# Fitting a minibinder to a flavin reductase domain

The surface covered by this binder joins a stretch of β-sheet to a helix that carries both hydrophobic and acidic side chains. It belongs to the FAD-binding FR-type domain of a probable flavin reductase from Aliivibrio fischeri. All structures and binding outcomes here are computed, not measured.

Target: MIVDGRVSKIVLASIKNNIYKVFITVNSPIKFIAGQFVMVTINGKKCPFSIANCPTKNHEIELHIGSSNKDCSLDIIEYFVDALVEEVAIELDAPHGNAWLR

Starting binder, 89 residues: NILFKLFFRVAERRFNAIAKSSDSEKSFKAMVKLIKRVLKKLSKVNEEPSDEEAKIIKEFAKSVKNLPKGDKEAAIKLFQKIISTFAAQ

The binder's first helix lies across target I10, V11, L12 and Y20 in the sheet and continues along the target helix from I77 to E86. Its second helix meets target L84 through E87. Substitutions are always in the binder, and each variant is compared with the baseline, the best design up to that point.

1. What does R14→H/D51→E do? R14 forms salt bridges with target D82 and E86, while D51 has no lasting target contact. Computed binding goes up, and both substitutions enter the baseline. H14 hydrogen-bonds to D82 and rests against E86, and binder V10 gains contact with target V85. The smaller histidine may let the helix settle more snugly, though its effect cannot be separated from that of E51.

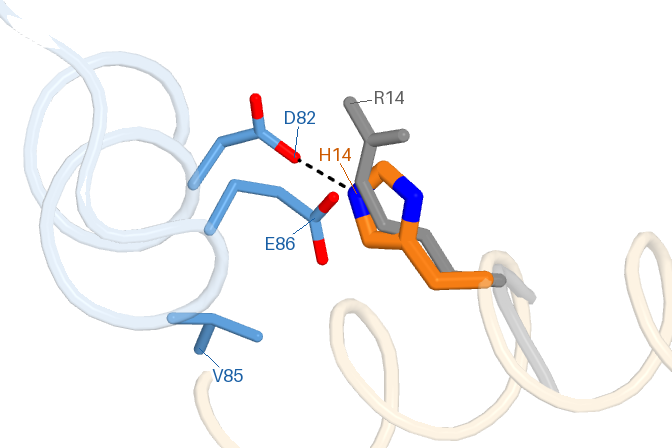
R14→H beside target D82, V85 and E86, with the old side chain in gray, the new one in orange and target residues in blue. In every panel, a dashed line is a polar contact in that particular model; the discussion ignores those that don't recur across predictions.

2. How does I2→V/F7→M/K41→E fare? I2 grazes target L12 and Y20, F7 sits on V81 and V85, and K41 lies against L84 while pairing with E87. Computed binding drops sharply, and the model cannot place the binder reliably. A glutamate facing E87 would turn attraction into repulsion, although losing the aromatic ring could also matter.

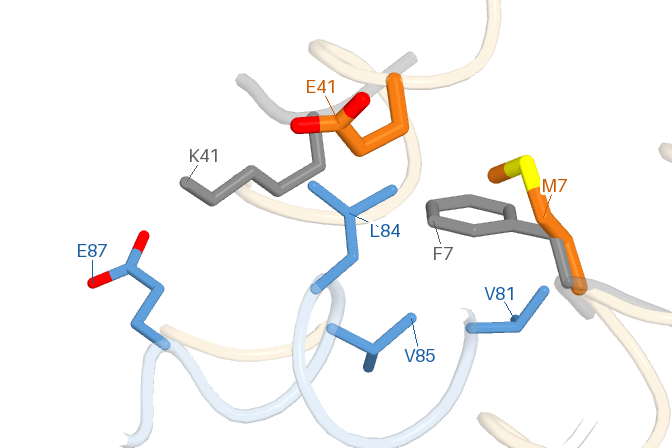
K41→E and F7→M with target V81, L84, V85 and E87.

3. What about I2→V/R13→E/K41→R? Alongside the I2 and K41 contacts just described, this alters R13, which pairs with target E78. The combination is expected to hurt badly, and no dependable complex emerges. Position 41 stays positive, so suspicion falls on the new acid near E78, without clearing the other substitutions.

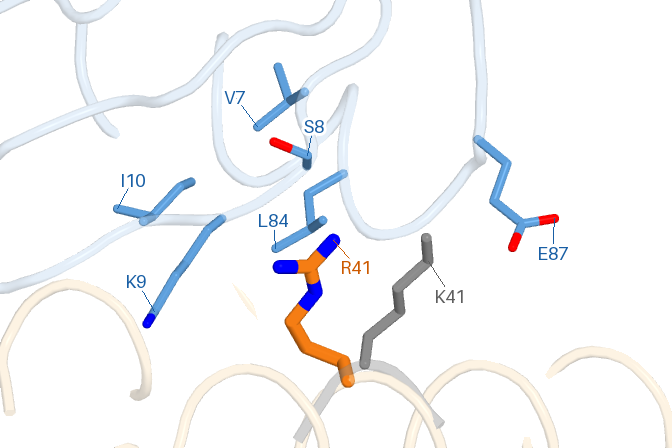
K41→R overlaid on the earlier design's pose, near target S8, K9, I10, L84 and E87.

4. Next, what comes of R37→N/K40→R/I83→A? R37 hydrogen-bonds to the backbone of target V85, pairs with E86 and leans on E87. K40 pairs with E87, and binder I83 has no steady target contact. Computed binding goes down a long way. R40 keeps its salt bridge, but N37 only rests on E87, and binder N46 loses its bond to the target L12 backbone. Asparagine probably lacks the reach and charge for this spot.

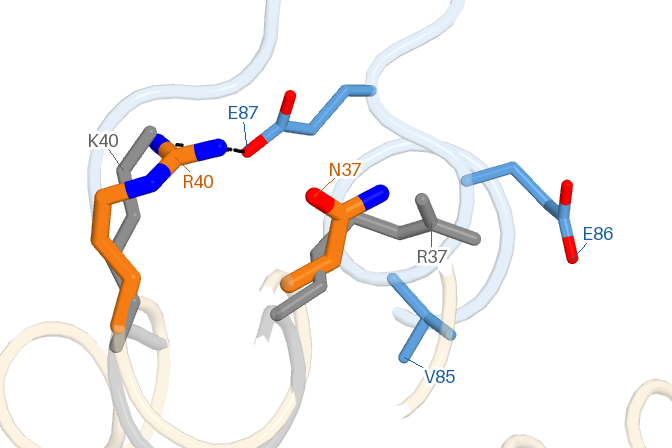
R37→N and K40→R beside target V85, E86 and E87.

5. Where does I2→M/L3→F/R37→M lead? I2 skims the sheet, L3 nestles among target I10, V11, L12 and Y20, and R37 holds the end of the target helix. Predicted binding falls steeply, leaving the binder's position uncertain. Methionine cannot reproduce arginine's polar bonds, and phenylalanine may crowd the space leucine fills.

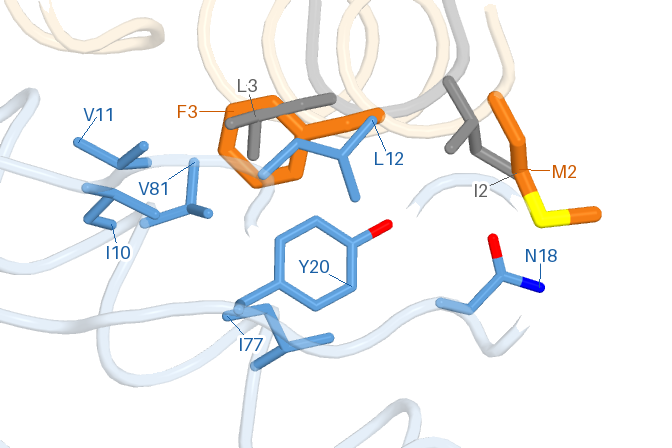
L3→F and I2→M among target I10, V11, L12 and Y20.

6. What is the effect of R13→Q/L34→Y/R37→I? The arginines pair with target E78 and E86 respectively, and L34 brushes V85 and E86. This set is expected to hurt greatly, with no trustworthy binding arrangement. It plausibly removes too much positive charge opposite an acidic helix.

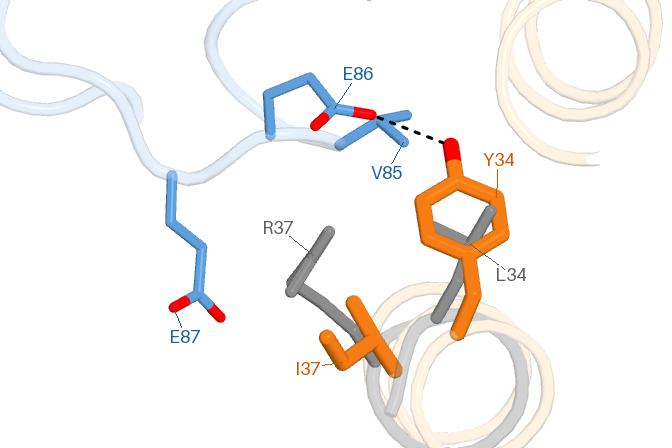
R37→I and L34→Y near target V85, E86 and E87.

7. And R9→Y/R13→M/N46→S? In the baseline, R9 only skims target E78, R13 pairs with it, and N46, in a loop, hydrogen-bonds to the backbones of target I10 and L12. Computed binding goes far down, and the docking is unresolved. The variant may weaken its hold on both helix and sheet at once.

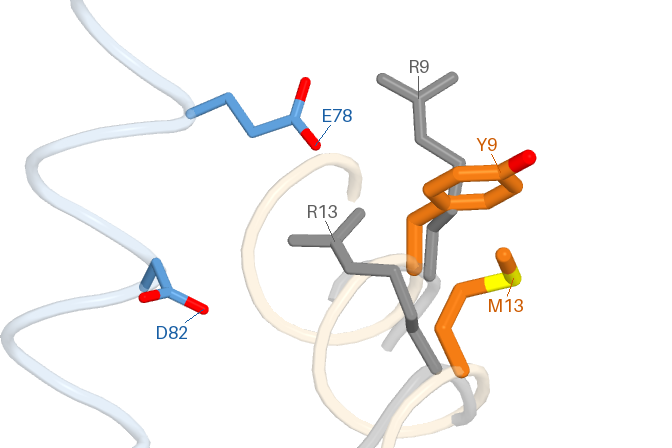
R9→Y and R13→M overlaid on the earlier design's pose, with target E78 and D82.

8. How about A11→I/R37→S/V45→I? Binder A11 lightly touches target V85, V45 grazes target I10 and L84, and R37 bonds to V85 and E86. The result is a large loss in computed binding. The isoleucines do pack against V85 and L84, but S37 hardly reaches the target, and the binder's K40 and N46 lose their links to E87 and L12. Extra hydrophobic contact apparently cannot make up for the missing polar bonds.

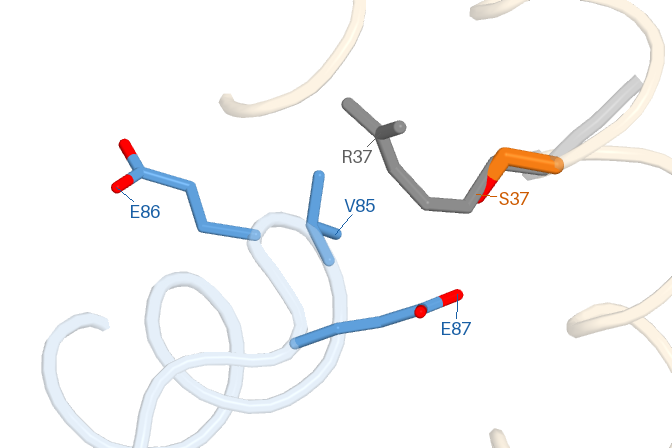
R37→S beside target V85, E86 and E87.

9. What follows from F7→I/L34→F/K44→A? F7 covers target V81 and V85, L34 brushes V85 and E86, and K44 makes a backbone-to-backbone hydrogen bond with target I10. Computed binding goes down. F34 now presses on V85, but I7 scarcely meets the valines, and A44 lacks the backbone bond. Isoleucine may be too small to cover this patch, though the slip at the sheet could also contribute.

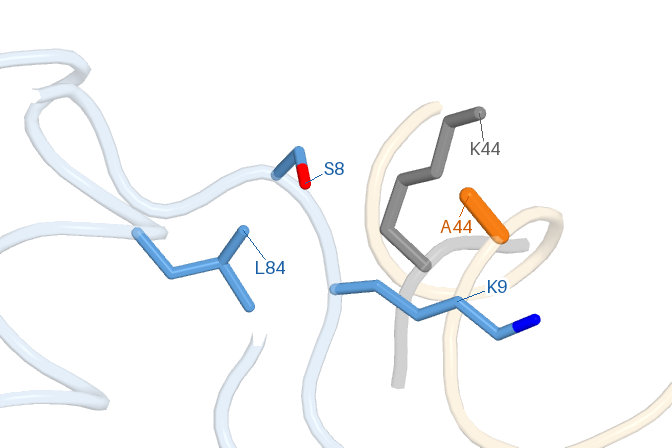
K44→A near target S8, K9 and L84.

10. What happens with M31→Q/N46→V? M31 makes no steady target contact, while N46 bonds to the target backbone at I10 and L12. The pair is expected to hurt. V46 merely grazes target I10 and L84, and binder K44 loses its backbone bond too. Valine's side chain cannot hydrogen-bond, which may loosen this whole stretch, although Q31 could affect the binder's own fold.

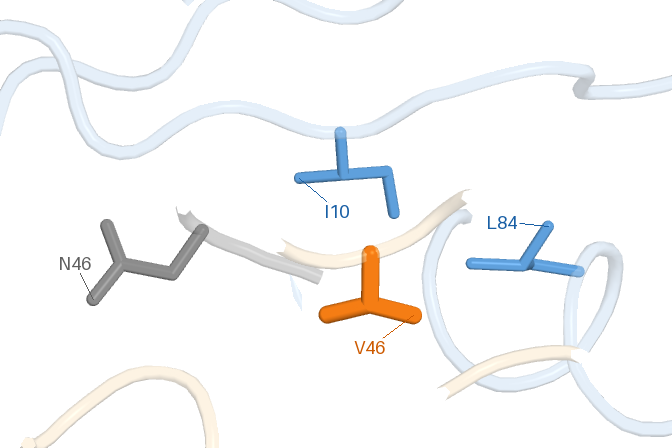
N46→V near target I10 and L84, with the old binder overlaid on the new pose.

11. How does the complex respond to R37→Y/K44→R? R37 engages target V85, E86 and E87, and K44 bonds through its backbone to target I10. Modelled binding plunges, with no convincing placement. Since the change at 44 is conservative, the bulky, uncharged tyrosine seems the likelier cause.

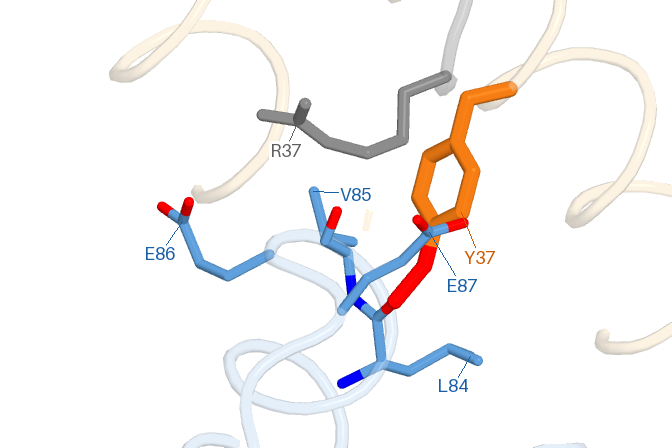
R37→Y with target L84, V85, E86 and E87.

12. What does V10→I/R37→Y/N46→M bring? Binder V10 is surrounded by target E78, V81, D82 and V85, while R37 bonds to the helix end and N46 to the sheet. Computed binding again goes down heavily, and the binder's location is unclear. Both polar attachments are probably disrupted, so little can be learned about isoleucine at position 10.

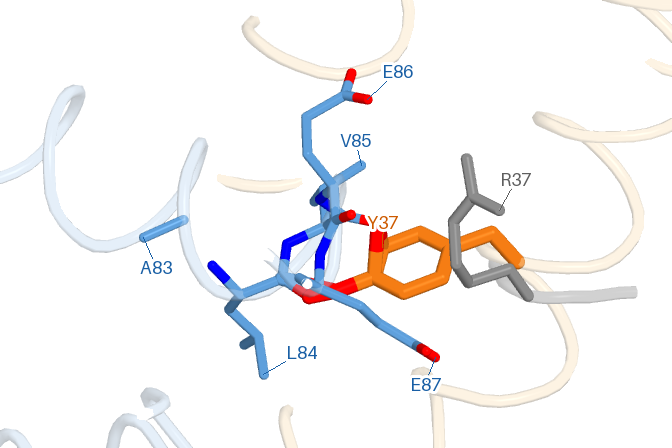
R37→Y near target residues A83 through E87.

13. What of R9→D/L34→F/K44→D? R9 skims target E78, L34 brushes V85 and E86, and K44 has its backbone bond to target I10. Computed binding stays about level, and the baseline is kept. D9 makes no lasting contact, F34 packs against V85, and D44 preserves the backbone bond, which needs no particular side-chain charge. The salt bridge to target E87 passes from K40 to R37. With F34 tolerated here, the loss in variant 9 more likely comes from its other substitutions.

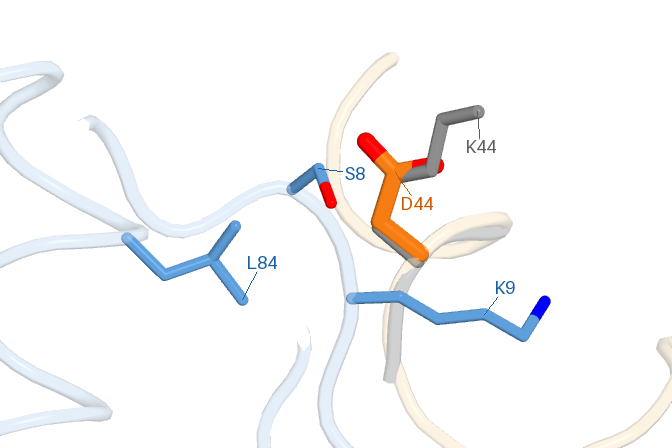
K44→D near target S8, K9 and L84.

14. What results from I2→P/K40→R/E48→P? I2 grazes target L12 and Y20, K40 pairs with E87, and E48 lightly touches target K9. The combination is expected to help, and it becomes the baseline. P2 packs against L12, R40 retains the salt bridge, and P48 has no steady target contact. Prolines may usefully stiffen the helix start and the loop, though no substitution can be credited alone. The return of R40 also suggests it was not the main problem in variant 4.

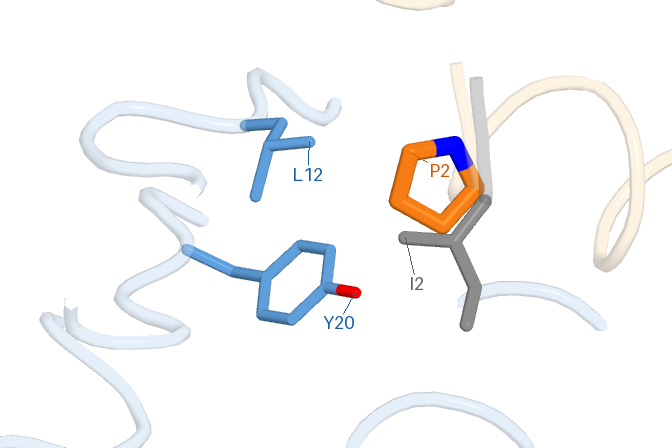
I2→P beside target L12 and Y20.

15. How does R37→N/V38→I/K41→T compare? R37 and K41 pair with target E86 and E87 respectively, and V38 has no lasting target contact. Down goes computed binding. N37 keeps the hydrogen bond to the V85 backbone, and T41 still touches L84 and E87, but neither can form a salt bridge. That loss of charge is the likely cost.

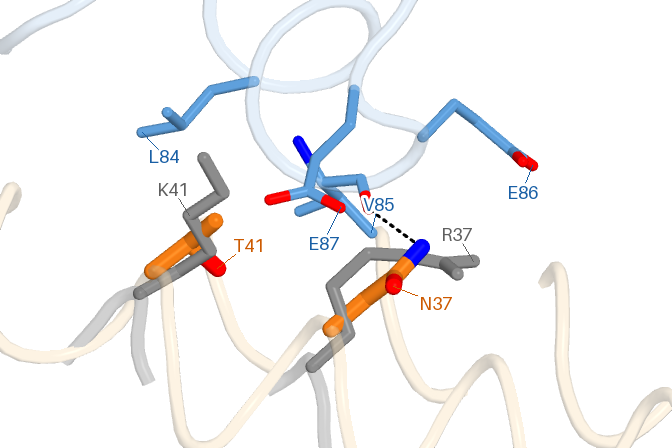
R37→N and K41→T with target L84, V85, E86 and E87.

16. And what does R37→N/K41→T/N46→V do? R37 and K41 pair with target E86 and E87, and N46 bonds to the sheet backbone. These substitutions are expected to hurt severely. N37 and T41 make only packing contacts, and V46 just brushes the target. Binder V45 takes over the backbone bond to target I10 from K44, suggesting a shifted loop. The drop exceeds that of variant 15, consistent with an added cost from losing N46.

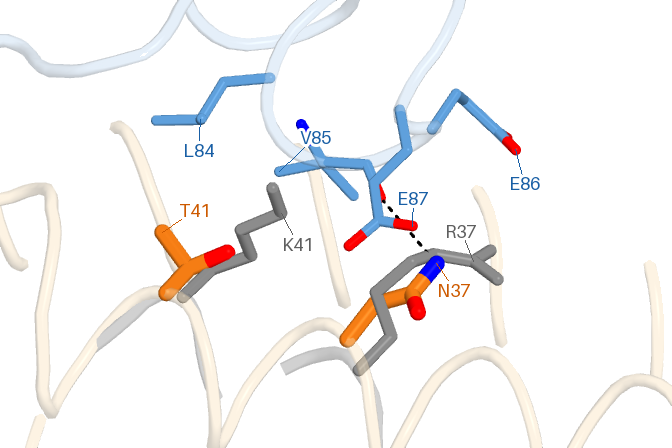
R37→N and K41→T facing target residues L84 through E87.

The best design overall is variant 14, whose predicted interface is confident. It differs from the start by I2→P/R14→H/K40→R/E48→P/D51→E.

Final sequence: NPLFKLFFRVAERHFNAIAKSSDSEKSFKAMVKLIKRVLRKLSKVNEPPSEEEAKIIKEFAKSVKNLPKGDKEAAIKLFQKIISTFAAQ

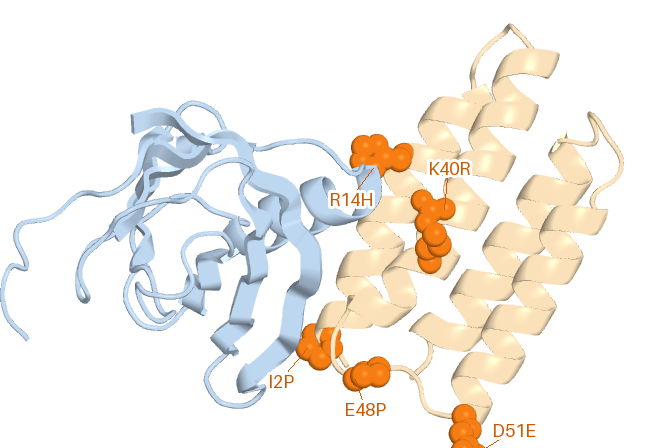
The final complex, with the target in pale blue, the binder in pale orange and side chains that differ from the start as orange spheres.

What does this target want from a binder? Because substitutions came in groups, the position-by-position advice is inferred. The predictions favor a hydrophobic stripe along the first helix: leucine at 3 for the sheet, and L6, F7 and V10 over the target helix around V81. Proline suits the helix start at position 2.

Around that stripe, they favor positive side chains facing the target's acids: R13 toward E78 and D82, R37 toward E86, and R40 and K41 toward E87. Histidine serves at 14, beside D82. At the sheet edge, they favor N46 and a backbone bond from position 44 to target I10, while charge at 9 and 44 appears negotiable.

The changes to avoid are placing acids at 13 or 41, shrinking F7, and replacing N46 or R37. Every variant lacking R37 has lower predicted binding, whether its replacement is small, polar, aliphatic or aromatic.